Reading mutations in a minibinder for UDP-N-acetylglucosamine kinase

The target is UDP-N-acetylglucosamine kinase from Actinomycetes: MTPLPPLLLTGGPAVGKTVTATLLAETTPRTACLDVDDVRQLIKNGDAAPWEGAEGQAQQLLGVTNAAALTSNFLGAGFNVILADVLDAQSLAEYRRLIPDVLIVRLTVSLVEARRRARTRKVYLTDVEFETLHANQSAPLDVDHQLDVTHLDQVQQSEHVRGLWTRH

The starting minibinder is: MSKEEIEKIEKLLEIQMKIFDRLKKRLEKEKKSGNKDEYKFLKDAVYELFAGILEAAEIKKEAEKKAES

Here is the predicted structure of the unmutated complex.
């Protein structure tokens, strides 16, 4: 009947956006999964971080442009598309401009649960660093849905997102 | 926005900038180490922190503009 809209999962570290996107793609027929950071990493020489001036900002948006082009190609070939990316207000607006039907879902998690999920990581963060990074993830964004995954395991999280995606 | 609220944003920005400066250095270290999972975890966090810094700075700038009127 109505095809599924492109789904964009966002959220901070430890929410499991990439794992959720992958699990959804693996369990939904004819579905491609796009980690937009992988698209940005195609630049092997001359990459610029977002804090490196206009070039860095342009490259962040170029990732959105390229992800949108790939999304269009997959949809044209009859595939559903799930994207995972980190968003700010500018990139969110650009996704809506380039993929007008995109359904944007933000995953959130409590600080305590975020720490529990991050314990297997080898990146050493001080308590203050971790808390500050986590608190920054509560900034308002004009997303379509927000899902608190604090009490959900990976399968439950995936199924809740599927529910939002399919009832659209 | 009140003077007190502007001072709170200033304190937030100071903390965020200190953490951001330290984490940029660690991000470069993780990039060179070849530990892709740890690099990606830290990269997402640092990129999102930078976006938050830009937004907080804009909020402060707008609040200071109103206070000058």
């Amino acid at each position: 009947m109505t095809p599924l809209p492109p789904l964009l999962l966002t959220g901070g570290p430890a929410v499991g956006k990439t794992v959720t996107a992958t699990l959804l793609a693996e369990t939904t027929p004819r579905t491609a999964c796009l980690d937009v950071d992988d698209v940005r990493q195609l630049i092997k020489n001359g990459d610029a971080a977002p804090w490196e001036g206009a070039e860095g900002q342009a490259q962040q948006l170029l990732g959105v442009t390229n992800a949108a082009a790939l999304t269009s190609n997959f949809l044209g070939a009859g595939f559903n598309v799930i994207l995972a990316d980190v968003l700010d207000a500018q990139s969110l607006a650009e996704y809506r401009r380039l993929i007008p039907d995109v359904l944007i879902v933000r995953l959130t998690v409590s600080l305590v649960e975020a720490r529990r999920r991050a314990r297997t990581r080898k990146v050493y963060l001080t308590d203050v660093e971790f808390e500050t990074l986590h608190a920054n993830q509560s900034a308002p964004l004009d997303v379509d849905h927000q899902l608190d995954v604090t009490h959900l395991d990976q399968v439950q999280q995936s199924e809740h997102v599927r529910g939002l995606w399919t009832r659209h | 926005m009140s003077k007190e609220e502007i001072e709170k944003i200033e304190k937030l920005l100071e903390i965020q900038m200190k953490i951001f400066d330290r984490l940029k250095k660690r991000l470069e270290k993780e990039k060179k180490s070849g530990n892709k999972d740890e690099y990606k975890f830290l990269k997402d966090a640092v990129y999102e922190l930078f976006a938050g810094i830009l937004e907080a700075a804009e909020i402060k700038k707008e609040a200071e503009k109103k206070a000058e009127s």

Every structure and binding outcome here comes from a model's predictions, not from measurement.

The first variant, I19V/R26K, is more likely to bind than the starting design, by the model. Both mutations lie in the binder's first helix. Val19 keeps isoleucine's contacts with the target's Glu129 and Thr132. Arg26 only grazed the target's Tyr124, whereas Lys26 hydrogen-bonds to its backbone and forms a salt bridge with Glu129, which may explain the gain. This variant becomes the baseline.

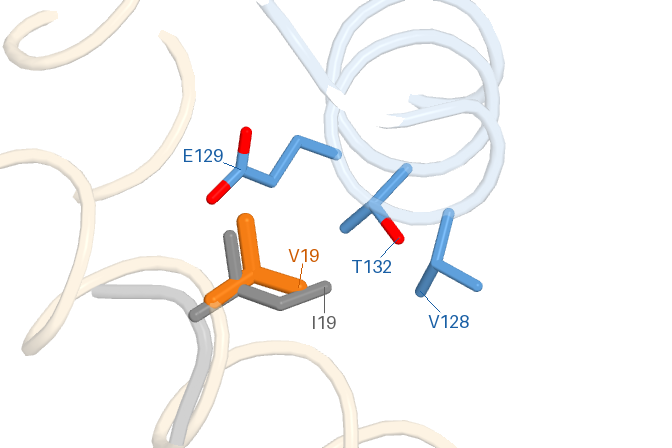
I19V near the target's Val128, Glu129 and Thr132, with the old side chain gray, the new one orange and target residues blue. Here and below, any dashes link polar atoms that lie close in one sampled model; the text counts only contacts that most of the models share.

Y47A/E68A, in the second helix, is expected to hurt. The binder's Tyr47 lay against the target's Pro50, Trp51 and Gln60, while alanine merely brushes Val86. Position 68 has no lasting contact either way, so the missing ring is the likelier cause. The baseline stays.

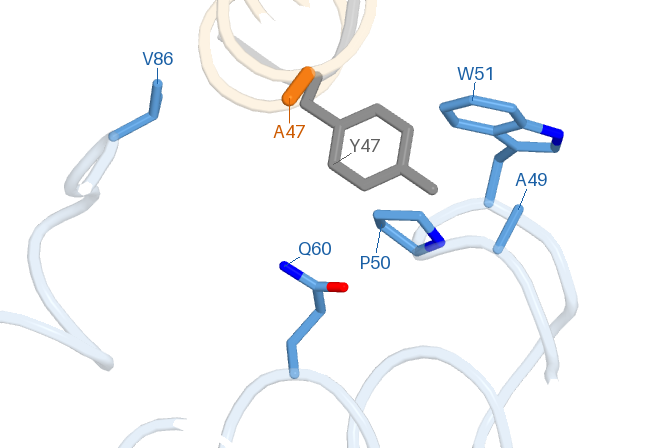
Y47A with the target's Pro50, Trp51, Gln60 and Val86.

The calculation strongly disfavors Y47V/L49Q, and it is dropped. Of tyrosine's partners on the target, Val47 keeps only Pro50. Further along the helix, the binder's Leu49 rested on the target's Leu133, which the polar glutamine hardly reaches. Thinning two hydrophobic contacts together probably accounts for the size of the loss.

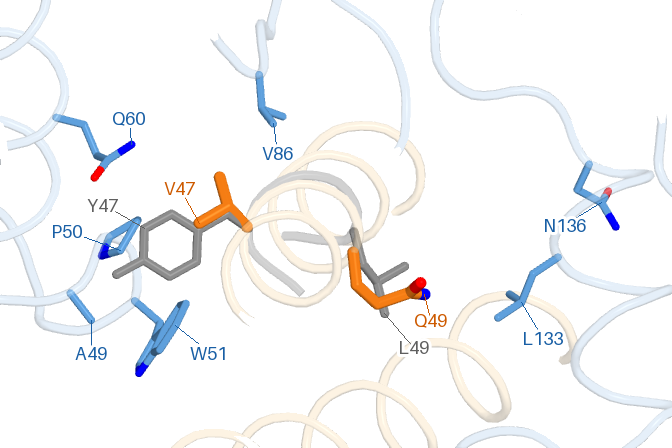
Y47V/L49Q with the target's Pro50, Trp51, Gln60 and Leu133.

Q16R/E48D leaves predicted binding about the same. Arg16, in the first helix, adds a hydrogen bond to the target's Asn136 without evident benefit. Asp48, in the second, still touches the target's Val86 and bonds to Asn136 through its own backbone, which needs no particular side chain. Neither mutation is kept.

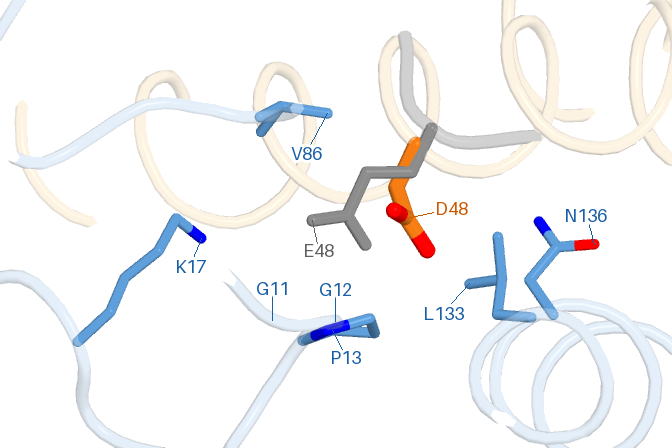
E48D with the target's Val86 and Asn136.

E10K/R22S/F41W is expected to be a stronger binder. In the first helix, position 10 stays clear of the target, and Ser22 replaces arginine's salt bridge to the target's Glu129 with a hydrogen bond. In the second, Trp41 keeps phenylalanine's contacts with the target's Pro13 and Arg121 and trades Val123 for Leu125. The broader ring may fill this space better, though its effect is not isolated. All three mutations enter the baseline.

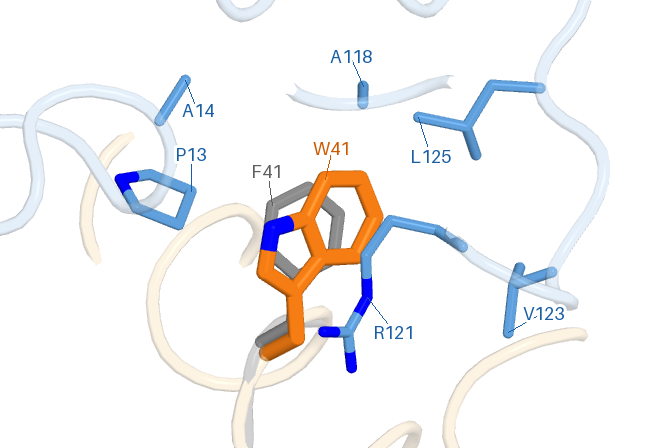
F41W among the target's Pro13, Arg121, Val123 and Leu125.

With L49A/A51I, both in the second helix, the model sees little change, so the baseline holds. Ala49 gives up most of the contact with the target's Leu133, while Ile51 sits against the target's Asp88 as alanine did. Either leucine is dispensable at 49 or the bulkier isoleucine compensates.

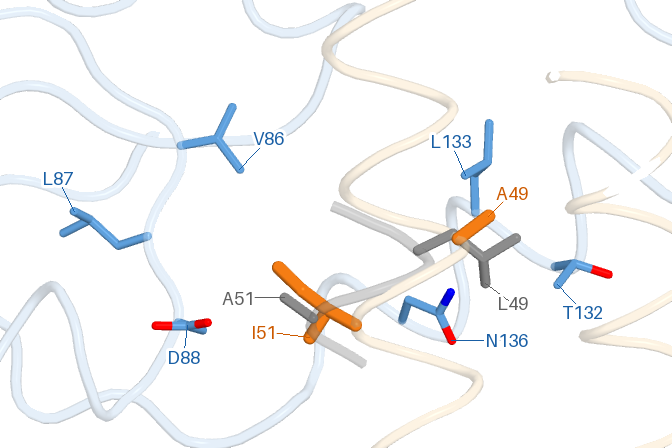
L49A/A51I with the target's Asp88, Leu133 and Asn136.

I15V/V19A/E30D is less likely to bind, by the model, and is set aside. All three mutations shorten first-helix side chains. Val15 settles against the target's Thr132, and Ala19 still meets Glu129 and Thr132, but Asp30 loses glutamate's contact with the target's Val123. Shorter reach at 30, or less hydrophobic surface at 19, could be responsible.

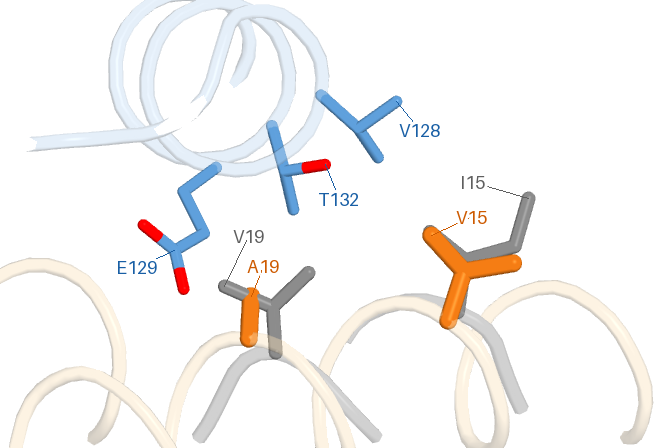
V19A and I15V facing the target's Val128, Glu129 and Thr132.

K43Q/E48K is neither favored nor disfavored, and is not adopted. In the second helix, Gln43 gives up lysine's salt bridge to the target's Asp37. Lys48 retains the Val86 contact and the backbone bond to Asn136, and adds a hydrogen bond to the backbone of the target's Leu87. Position 48 appears to tolerate either charge.

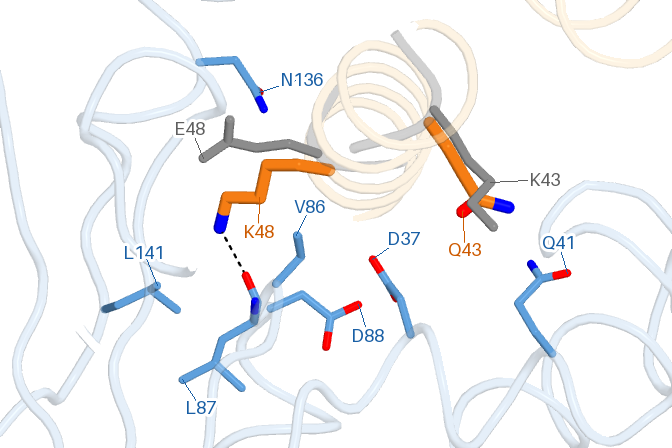
E48K and K43Q with the target's Asp37, Val86, Leu87 and Asn136.

The model expects E30G/K40A to weaken binding. Gly30 loses the contact with the target's Val123, and glycine tends to destabilize helices. In the second helix, Ala40 removes lysine's salt bridges to the target's Asp35 and Asp37, leaving that acidic patch less well matched. Either could matter, and the baseline keeps Glu30 and Lys40.

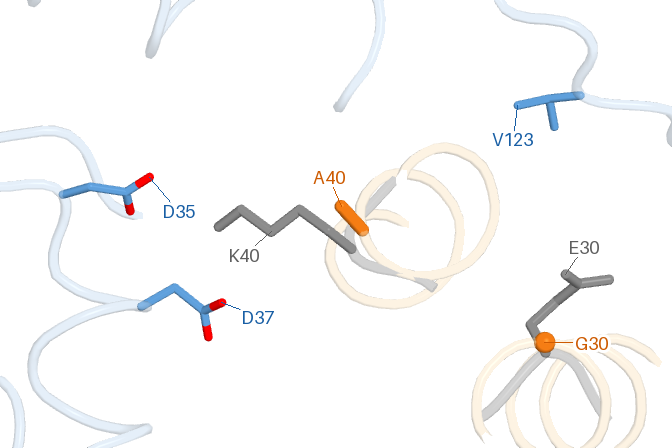
K40A and E30G with the target's Asp35, Asp37 and Val123.

K26N/Y47F is disfavored by the calculation and left behind. The shorter, neutral Asn26 touches the target's Tyr124 but loses both the bond to its backbone and the salt bridge with Glu129. Phe47, lacking tyrosine's hydroxyl, keeps the target's Pro50 and Gln60 but exchanges Trp51 for Val86, Leu87 and Asp88. The two effects cannot be separated.

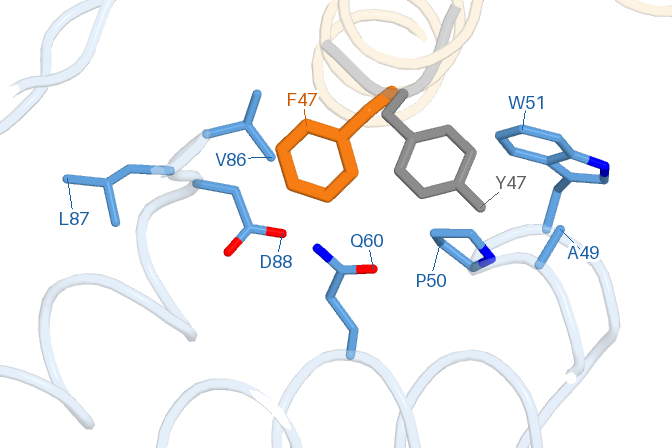
Y47F with the target's Pro50, Trp51, Gln60, Val86, Leu87 and Asp88.

I15T/V46T/L49G is expected to be a weaker binder, so the baseline stands. Position 15 stays at the fringe of the interface. Thr46, in the second helix, still meets the target's Trp51, but brings a hydroxyl to an aromatic surface. Gly49 largely loses the target's Leu133. Since alanine was tolerated there in another variant, glycine's flexibility or the added polarity may matter more than that lost contact.

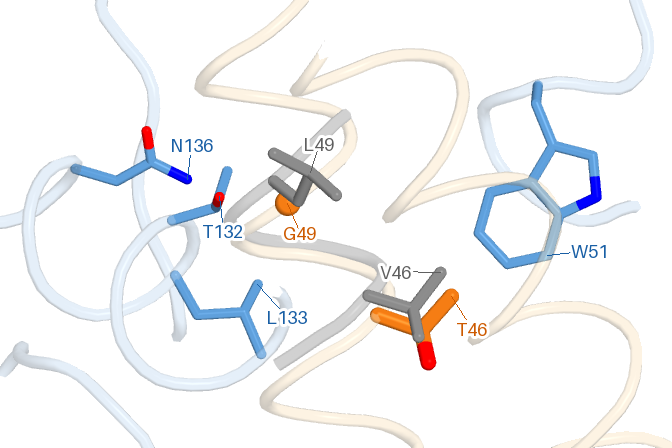
L49G and V46T with the target's Trp51, Leu133 and Asn136.

By the model, V19P/L23E is far less likely to bind, and it is discarded. The binder's Val19 lay on the target's Glu129 and Thr132, and its Leu23 on Glu129 and Leu133. The model cannot place the variant reliably, so there are no new contacts to read. Plausibly, proline disrupts the first helix, while glutamate puts a negative charge beside an acid and a hydrophobic side chain.

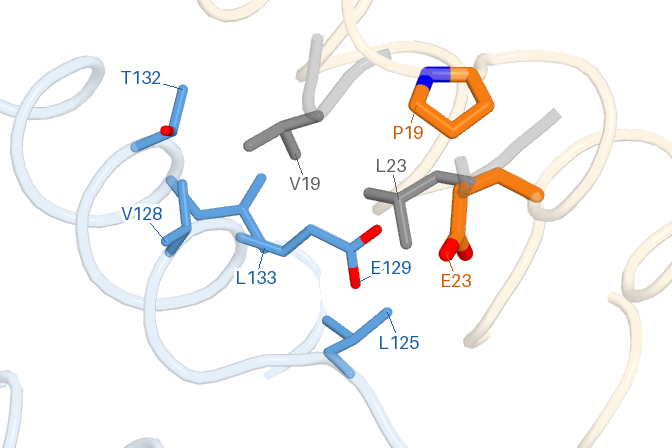
L23E and V19P with the target's Glu129, Thr132 and Leu133.

L23M/E30Q/E55K makes no real difference to the prediction and is not carried forward. Met23 remains hydrophobic, keeping the target's Glu129 and swapping Leu133 for Leu125. Gln30 preserves the contact with the target's Val123, suggesting that length counts for more than charge there. Lys55, in the second helix, comes to rest on the target's Pro140.

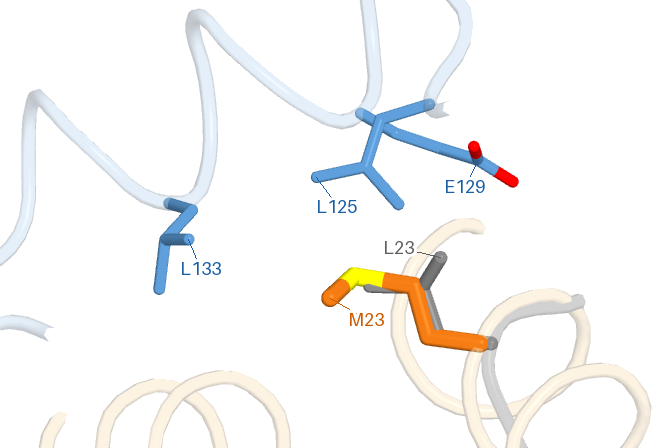
L23M with the target's Leu125, Glu129 and Leu133.

The calculation goes against L23Y/L54M/E55R, leaving the baseline unchanged. Tyr23 keeps leucine's partners, adds the target's Leu125 and hydrogen-bonds to the backbone of Glu129. In the second helix, Met54 loses a faint contact with the target's Gln57, and Arg55 leans on Ala139. These contacts do not readily explain the decline, although the binder's Ala45 and Ala51 lose their packing on the target's Pro13 and Asp88, perhaps because the ring shifts the fit.

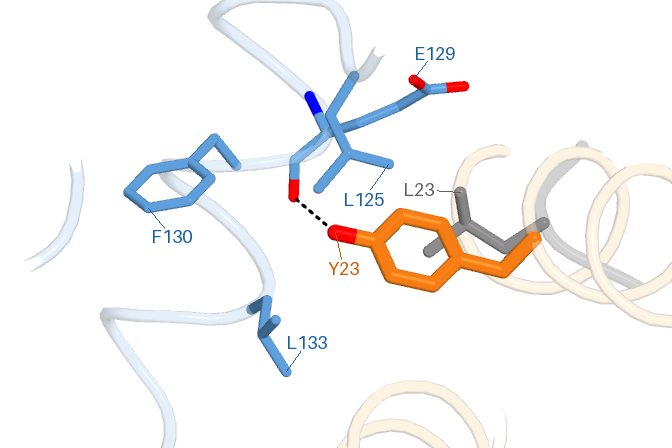
L23Y with the target's Leu125, Glu129 and Leu133.

V46F/L49Y is expected to hurt badly and is rejected. Phe46 meets the target's Trp51 as valine did. Tyr49 keeps the target's Leu133, adds Thr132 and bonds through its backbone to Asn136. Nothing in those contacts accounts for such a loss, but two large rings may crowd a closely fitting stretch of the second helix.

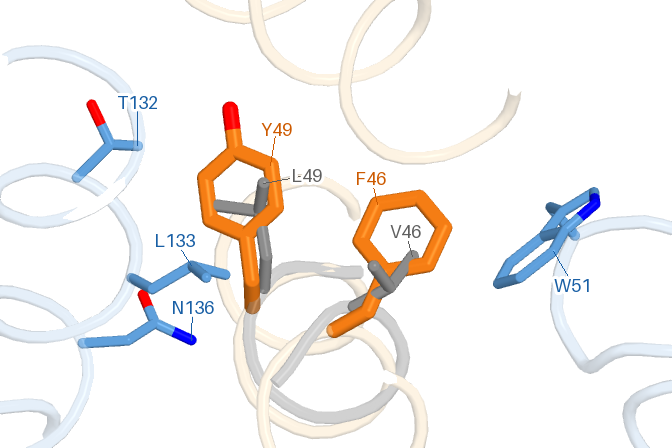
L49Y and V46F with the target's Trp51, Thr132, Leu133 and Asn136.

E38R/D44E, in the second helix, is favored by the calculation and becomes the baseline. Arg38 still lies along the target's Lys122 and Val123, but loses glutamate's hydrogen bonds to their backbones and its salt bridge with Arg121. Glu44 keeps aspartate's salt bridge to the target's Lys17 and its contact with Val86. The contacts leave the gain largely unexplained, though glutamate generally suits a helix better than aspartate, and the binder's Trp41 now also reaches the target's Phe130.

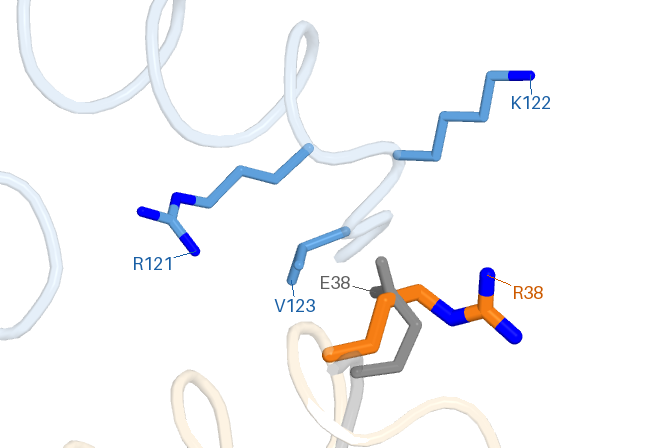
E38R with the target's Arg121, Lys122 and Val123.

K26R/E44D/G52S lowers the predicted chance of binding and is not kept. Arg26 bonds to the backbone of the target's Tyr124 but lacks lysine's salt bridge with Glu129. Asp44 has the same partners as glutamate, and Ser52, in the second helix, adds a hydrogen bond to the target's Asn136 as the binder's Glu48 loses its own. The result fits a preference for Lys26 and Glu44 without proving either.

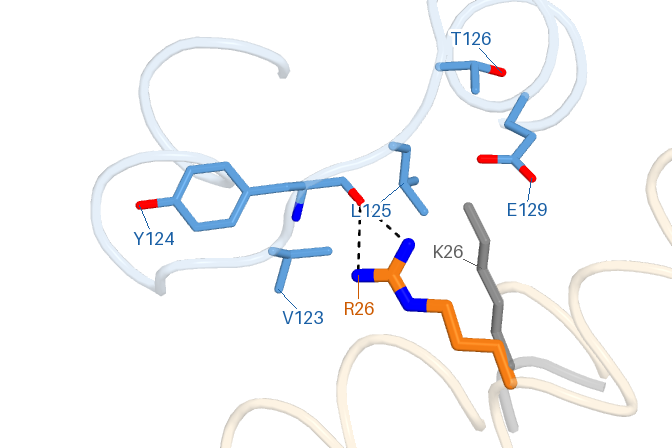
K26R with the target's Tyr124 and Glu129.

R38E/L42I is predicted to bind more weakly, so the baseline remains. Glu38 regains the salt bridge to the target's Arg121 and the backbone bonds to Lys122 and Val123, while position 42 only skims the target with either side chain. Meanwhile, the binder's Trp41 loses the target's Ala118 and Val123. Its packing may be worth more than the restored polar bonds, or the branched isoleucine may suit the helix less well.

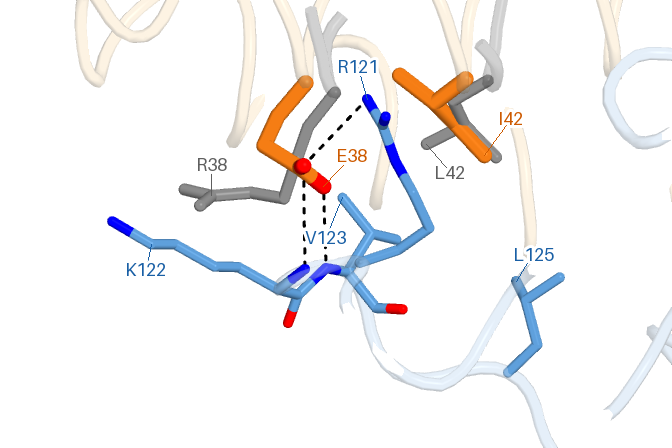
R38E/L42I with the target's Arg121, Lys122, Val123 and Leu125.

The best design overall carries E10K/I19V/R22S/R26K/E38R/F41W/D44E. By the model, it is far more likely to bind than the starting design, and its interface is predicted with confidence. Its sequence is: MSKEEIEKIKKLLEIQMKVFDSLKKKLEKEKKSGNKDRYKWLKEAVYELFAGILEAAEIKKEAEKKAES

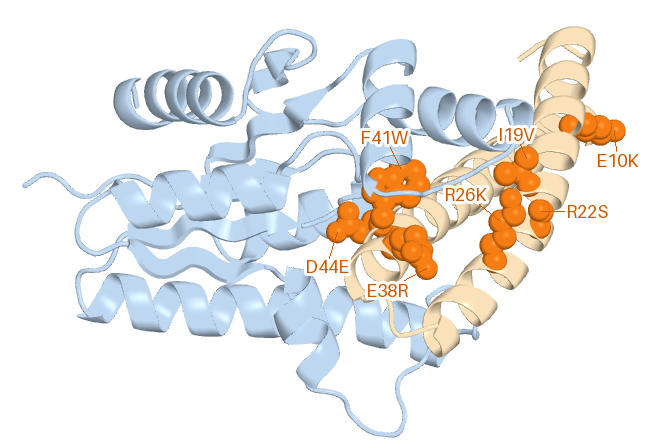
The final complex, with the target pale blue, the binder pale orange and side chains that differ from the start as orange spheres.

For this target, the predictions favor two aromatic anchors on the binder: Trp41 among the target's Pro13, Arg121, Leu125 and Phe130, and Tyr47 against Pro50, Trp51 and Gln60. The binder's Phe20, Leu27, Val46 and Phe50 also cover Trp51, though of these only Val46 was varied. Modest hydrophobic side chains suit the target's face around Thr132 and Leu133: valine at binder position 19, leucine or methionine at 23, and leucine or possibly alanine at 49.

Around that core, the calculation favors Lys26 opposite the target's Glu129, Lys40 by Asp35 and Asp37, Glu44 opposite Lys17, and Arg38 along Lys122 and Val123, with a side chain as long as glutamate at 30. It leans against replacing Tyr47, large rings at 23, 46 or 49, an acid at 23, and proline or glycine at these helical contact sites. Because the mutations came in groups, each preference is an inference, and extra hydrogen bonds alone are a poor guide to what the model favors.